# Editing a nanobody against an Oxalobacteraceae carrier domain

This site posed a problem of mixed chemistry. Hydrophobic side chains lay among carboxylates on the target's helices and loops, so a binder had to cover nonpolar surface without stranding charges away from water. The target was a carrier domain-containing protein from Oxalobacteraceae, and the binder a 118-residue nanobody. All structures and binding outcomes here were computed by prediction, not measured.

Target sequence: MSDFNNRAALEQKIADILRKLLMIEDDIVLDVKADLVGQIGLDSIEAFDAVATLHEILGESIPTTFNPKASNSIDLLSTYIFQQFGDTGVGKILAVDIDELNMADADDSL

Starting nanobody: QVQLVESGGGLVQAGGSLRLSCAASGSISSFNSVGWYRQAPGKERELVAAILIKGGSIYYADSVKGRFTISRDNAKNTVYLQMNSLKPEDTAVYYCAAFNLRTRRRYWGQGTQVTVSS

Backbone model:
Amino acid sequence: MSDFNNRAALEQKIADILRKLLMIEDDIVLDVKADLVGQIGLDSIEAFDAVATLHEILGESIPTTFNPKASNSIDLLSTYIFQQFGDTGVGKILAVDIDELNMADADDSL
Amino acid sequence: QVQLVESGGGLVQAGGSLRLSCAASGSISSFNSVGWYRQAPGKERELVAAILIKGGSIYYADSVKGRFTISRDNAKNTVYLQMNSLKPEDTAVYYCAAFNLRTRRRYWGQGTQVTVSS
């Protein structure tokens, strides 16, 4: 499995995951290189939750050395996934069925 | 319906410790995460620590790593921030927030002042 073919697919899959998790409308285009704060108003807690979701998909713990700047863009997240987990981790993320993503169906009755 | 109430702030000398509490009126298990933010005069509010409720993953800002510890007590619906080795630059109003990722809704407490004198 070639890294070149998987990089673009990984970037699109991460975008699809973010869109599903944050309920982003289909007509909003997510630029993989642009800052997520500027594009969708992603803040630090949302970035943390997205990273935690990706690690849940991987079956891995977030490393204690995790650099939060890796969540600044889809491009940086993709680089992190390739570097930290290699082709195996990329394959796990690519295999995610977006429609079956476990949405925290927290009734916000709080 | 839901309310978050911070407590434990105060005045402390540098090197001292404080323990902040964030008590929820309902179950925190219905949120994705709970975080502690701080806002110093003239600065933007920043996330200093967070805990993912389901999996227990924890985040710390670099400025507080090794000095602050976030934890929770599910029986009391409370999240804590233990702050050790406090520095004057830790002076801020500290806020807790509970976060629902799906709705992008946040529930904020009123804030508690922490002042660290040199």

Numbering runs sequentially along each chain, not by an antibody scheme. Each variant was made from, and compared with, the best design so far, called the reference. Edited residues are the binder's, and the partners they touched are the target's.

## Y59->F

Y59, in CDR2, rested against target F48. Without its hydroxyl, the design ranked about level with the reference, and the edit was dropped. F59 kept F48 and also reached target P68, suggesting that the ring did the useful work here.

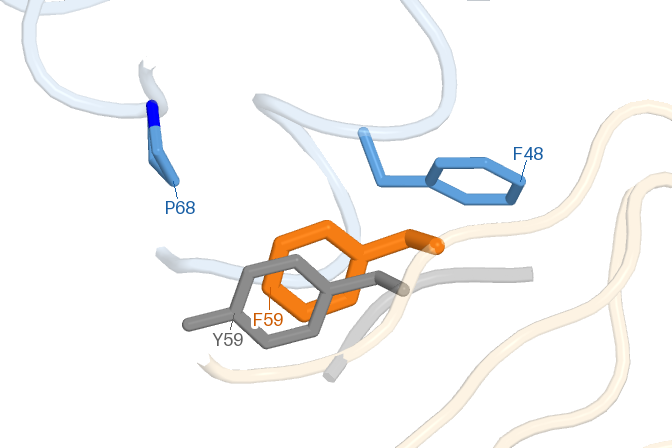
Y59->F near target F48 and P68, with the old side chain gray, the new one orange and target residues blue. In every panel, a dashed line is a polar contact in that particular model; some don't hold up in repeat predictions, and the text doesn't count them.

## G35->R and L52->K

G35 in CDR1 had no lasting contact, while L52 in CDR2 lay against target F48, D49 and A52. The variant was predicted to bind far worse and was discarded. No reliable pose emerged. Arginine may have crowded the interface, or lysine may have been a poor cover for nonpolar surface.

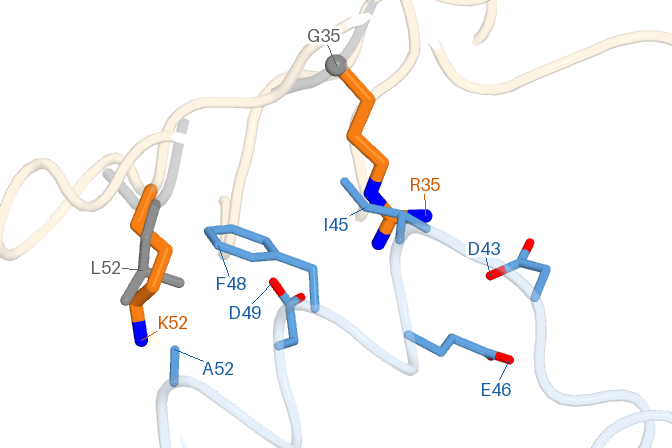
L52->K and G35->R laid onto the reference pose, with target I45, F48, D49 and A52.

## S27->L and S57->K

S27 in CDR1 grazed target L110, and S57 in CDR2 touched target F48. The ranking hardly moved, so the reference stood. L27 found no steady partner, and K57 formed a salt bridge with target D49. The nanobody sat differently, however, so this was no simple addition to the old interface.

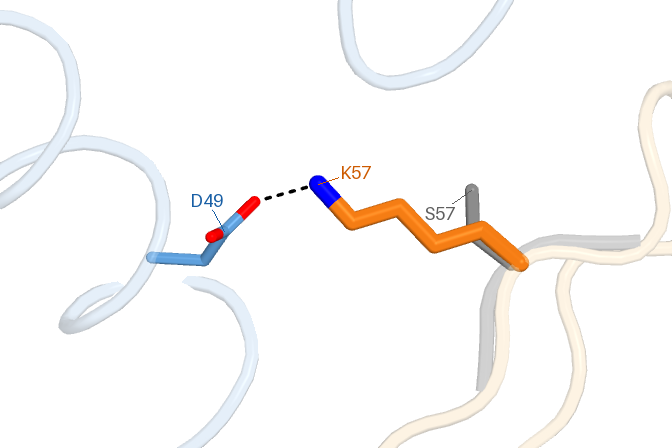
S57->K near target D49, with the old binder laid onto the new pose.

## Y59->I and Y107->W

Y59 met target F48, and Y107 in CDR3 hydrogen-bonded to target D108. The modelled interface deteriorated sharply, and neither edit was kept. The pose was too uncertain to read. Isolating a cause was impossible, but isoleucine lacked the flat ring of tyrosine and phenylalanine, and tryptophan added bulk.

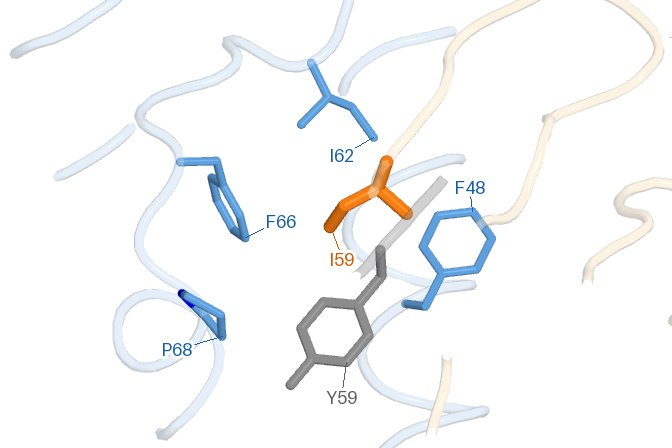
Y59->I with target F48, I62, F66 and P68.

## S30->R and F99->M

S30 in CDR1 brushed target A106, D107 and L110, while F99 in CDR3 pressed on target I45 and E46. This variant ranked higher and became the reference. R30 only skimmed the target's tail, including D105 and D107, and M99 retained E46. Elsewhere, binder Y37 and K65 gained hydrogen bonds to the backbone of target I45 and T64, respectively, while some packing was lost. Charge attraction to the acidic tail or a small resettling may have helped, but neither edit could be credited alone.

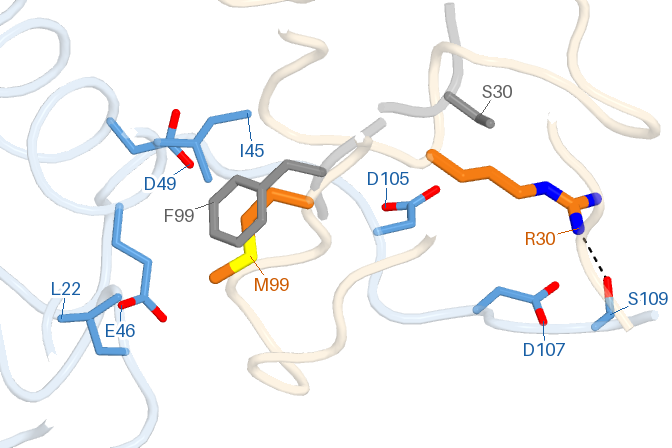
S30->R and F99->M with target I45, E46, D105 and D107.

## S57->Y and Y107->R

S57 now touched target A52 and hydrogen-bonded to target E56, and Y107 barely reached target D108. Predicted binding was much worse, and both edits were rejected. There was no dependable pose. Tyrosine might have been too large for the serine's place, although the arginine could also have been responsible.

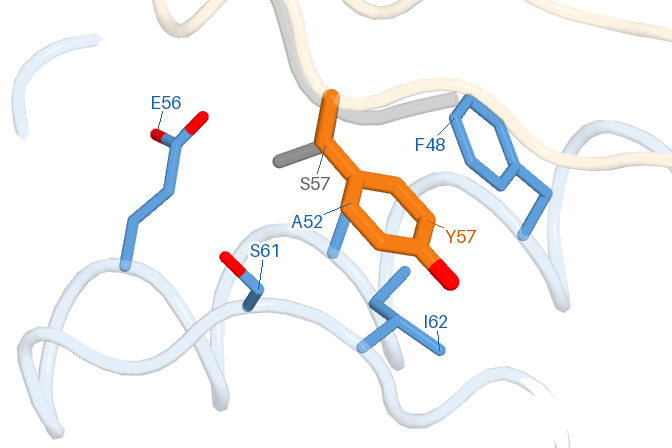
S57->Y laid onto the reference pose, with target A52, E56, S61 and I62.

## Y59->N and R102->K

Y59 still lay on target F48, and R102 in CDR3 leaned on target A106. The pair ranked far lower and was set aside. Again no pose was trustworthy. Since lysine preserved the charge, loss of the aromatic ring seemed the likelier cause, though this was not tested separately.

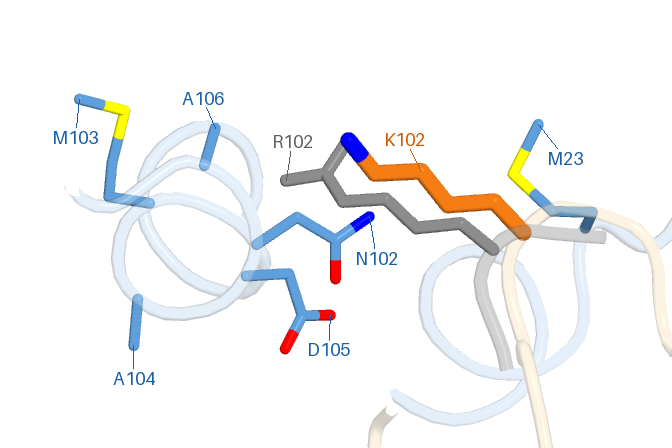
R102->K with target M103, A104, D105 and A106.

## L101->R

L101, in CDR3, contacted target L21 and D49. With this single edit the modelled interface improved greatly, giving a new reference. R101 kept both partners, reached target M103, formed a salt bridge with D49, and hydrogen-bonded to target T53 and the backbone of target N102. Arginine probably suited this mixed patch because its aliphatic stem could replace leucine's packing while its guanidinium satisfied nearby oxygens.

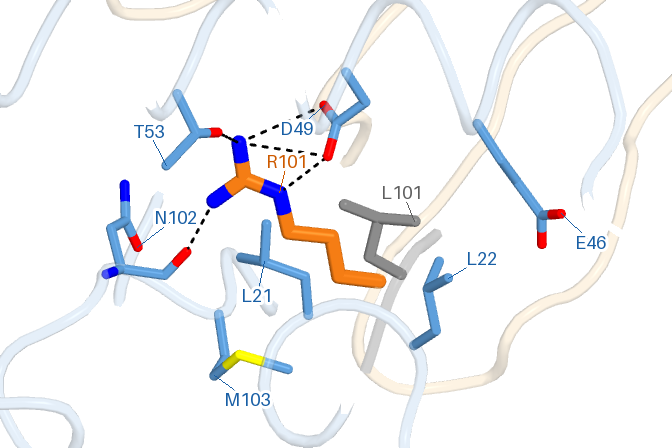
L101->R with target L21, D49, T53, N102 and M103.

## N100->E and R101->P

N100 in CDR3 lightly touched target M103 and A104, and R101 held its network around target D49. The variant was predicted to bind worse, so the reference was retained. E100 had no stable partner, and P101 lay against target M23 and A104. Losing arginine's salt bridge and hydrogen bonds probably mattered, as might adding a negative charge near an acidic target.

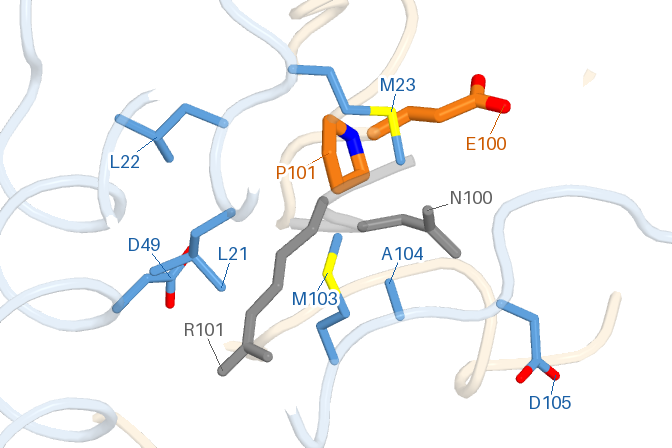
R101->P and N100->E with target M23, D49, M103 and A104.

## A50->S

A50, in CDR2, sat against target F48. Adding a hydroxyl made the design rank far lower, and alanine stayed. No credible pose remained to inspect. A plausible explanation was that the hydroxyl shed water beside a nonpolar ring without finding a hydrogen-bond partner.

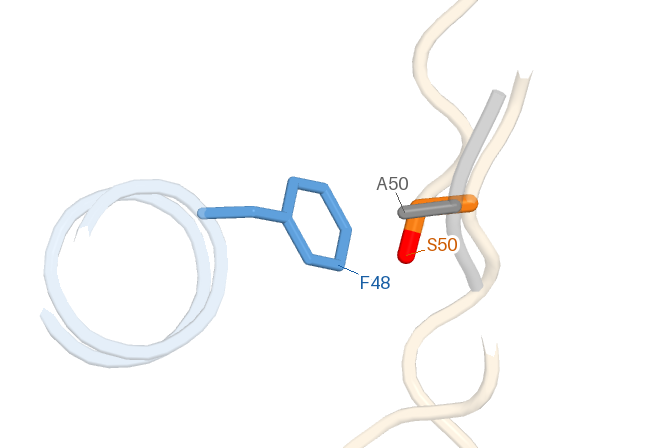
A50->S beside target F48.

## S57->N and R106->H

S57 hydrogen-bonded to target E56, while R106 in CDR3 formed salt bridges with target D43 and E46 and packed against I45 and E46. The design was predicted to bind better, and both edits were carried forward. N57 kept the E56 bond, added hydrogen bonds to the backbone of target E60 and I62, and nestled against A52, S61 and I62. H106 touched D43 and E46, hydrogen-bonding to D43. The amide's fit to exposed backbone may have outweighed the lost salt bridges, but the edits were not separated.

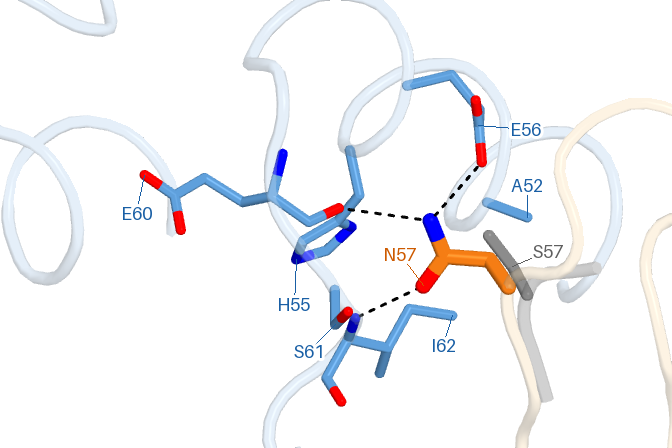
S57->N with target A52, E56, E60, S61 and I62.

## L52->F and R104->Y

L52 covered target F48, A52 and E56. R104, in CDR3, lay on target L22, formed a salt bridge with E46 and hydrogen-bonded to the backbone of I40. The modelled interface deteriorated, and the edits were dropped. F52 kept leucine's partners and added target D49, whereas Y104 retained only L22. The missing polar bonds were the likelier cost, although the larger F52 might have disturbed its neighbours.

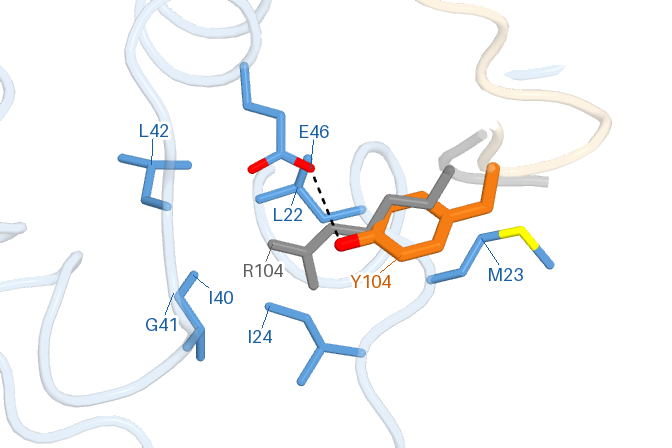
R104->Y with target L22, I40, G41 and E46.

## G56->A and R102->S

G56 in CDR2 scarcely met target E56, and R102 now rested on target M103. Predicted binding was essentially unchanged, so the reference stayed. The backbone of A56 hydrogen-bonded to target E56, and S102 bonded to the backbone of target A104. A positive charge at position 102 appeared dispensable, unless the edits offset each other.

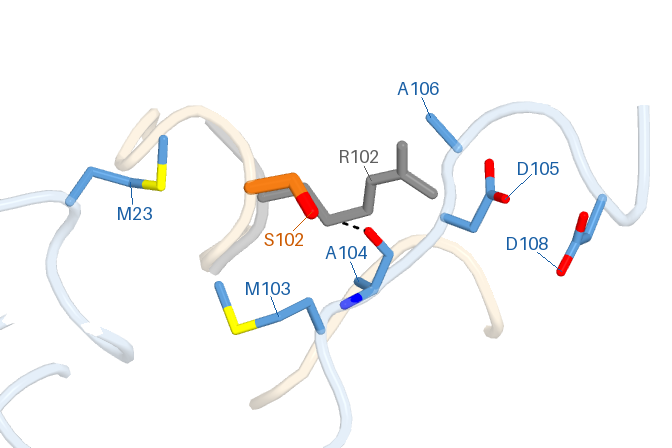
R102->S with target M103, A104, D105 and A106.

## G35->L and N100->H

G35 made slight contact with target I45, as N100 did with target A104. The result ranked much lower and was not pursued. L35 packed against target I45 and F48, and H100 just reached target D108. Binder S33, however, lost its packing on target I45 and D49. Leucine may have wedged the surfaces apart, which would also fit the earlier result with arginine there, though both came with a second edit.

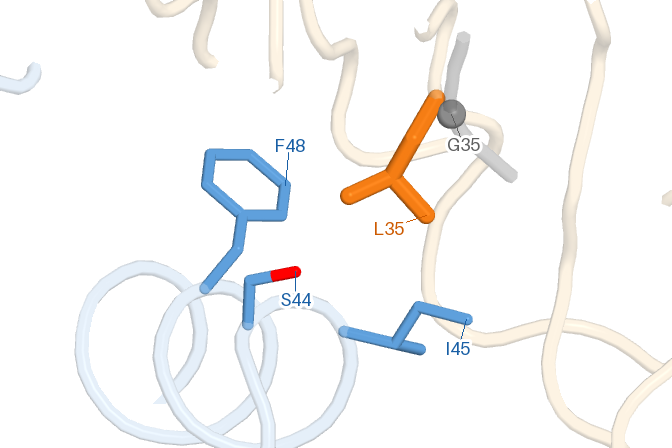
G35->L with target S44, I45 and F48.

## M99->F and N100->R

M99 touched target I45, E46 and D49, while N100 only grazed target A104. The modelled interface improved, and this variant took over as the reference. The restored F99 kept methionine's partners and added target L22. R100 hydrogen-bonded to the backbone of target D105 and lay against L110, and binder R30 now packed on target D107. Fuller packing and a firmer hold on the tail could both have contributed. The return of phenylalanine also cautioned against crediting methionine for the earlier gain.

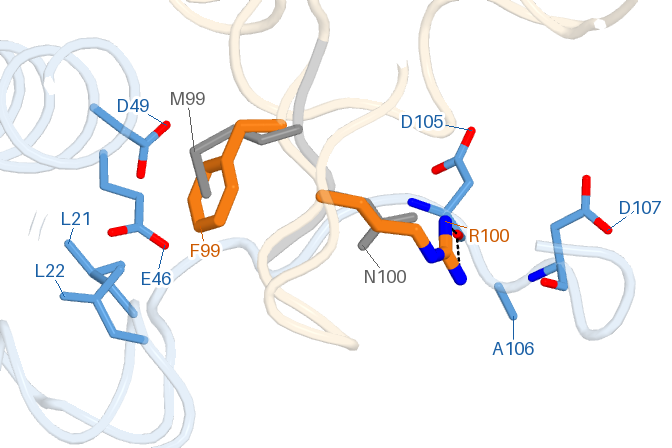
M99->F and N100->R with target L22, E46, D49 and D105.

## N57->Y

N57 hydrogen-bonded to target E56 and the backbone of E60 and I62, and touched A52, S61 and I62. The tyrosine variant was predicted to bind far worse, and asparagine was kept. Y57 lay against target H55, E56 and I62 but made none of those hydrogen bonds. The ring apparently could not replace a compact amide, consistent with the earlier variant containing Y57.

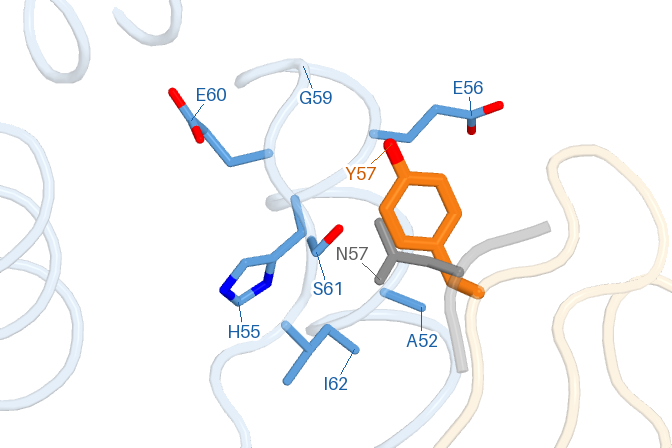
N57->Y with target H55, E56, E60 and I62.

## A50->K and F99->G

A50 abutted target F48, and F99 spanned target L22, I45, E46 and D49. This combination ranked far below the reference and was discarded. It gave no convincing pose. Either edit could have sufficed, since lysine put bulk and charge where even serine was poorly tolerated, and glycine removed a broad packing surface.

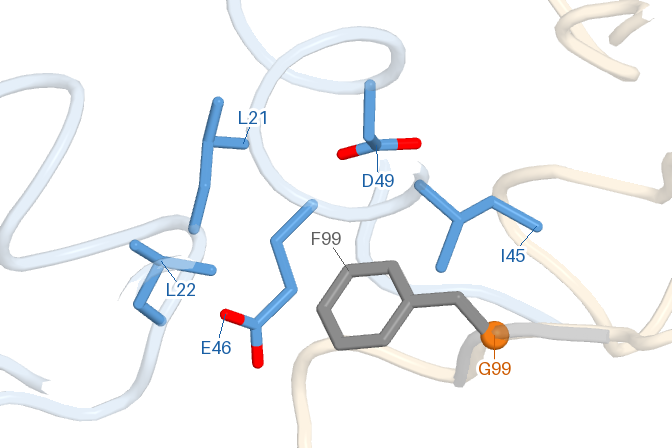
F99->G laid onto the reference pose, with target L22, I45, E46 and D49.

## The resulting design

The best design came from the M99->F and N100->R variant. It differed from the start by S30->R, S57->N, N100->R, L101->R and R106->H, ranked far higher, and had a confidently predicted interface.

Final nanobody: QVQLVESGGGLVQAGGSLRLSCAASGSISRFNSVGWYRQAPGKERELVAAILIKGGNIYYADSVKGRFTISRDNAKNTVYLQMNSLKPEDTAVYYCAAFRRRTRRHYWGQGTQVTVSS

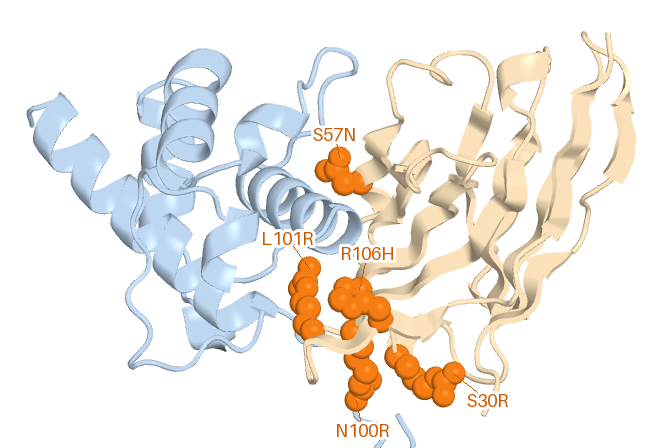
The final complex, with the target pale blue, the binder pale orange and side chains that differ from the start as orange spheres.

## What the target wanted

The predictions favored nonpolar cover for target F48, supplied by binder A50, L52 and an aromatic ring at 59. Binder F99 packed across target L22, I45 and E46, with methionine also tolerated, and binder S33 and Y37 added hydrogen bonds around target I45 and D49.

Around this centre, the predictions favored polar side chains with well-placed partners. The clearest case was arginine at binder position 101, joining target D49, T53 and the N102 backbone. Binder R104 paired with target E46, and the small amide of binder N57 matched target E56 and the E60 to I62 backbone. Binder R30 and R100 engaged the acidic tail, though their individual value was unresolved.

The predictions argued against a hydroxyl at binder position 50 and tyrosine at 57. Less certainly, because the edits came in pairs, they disfavored bulk at 35, lysine at 52, nonaromatic residues at 59, glycine at 99, and loss of arginine at 101 or 104. Positive charge alone was not enough, even on this acidic target.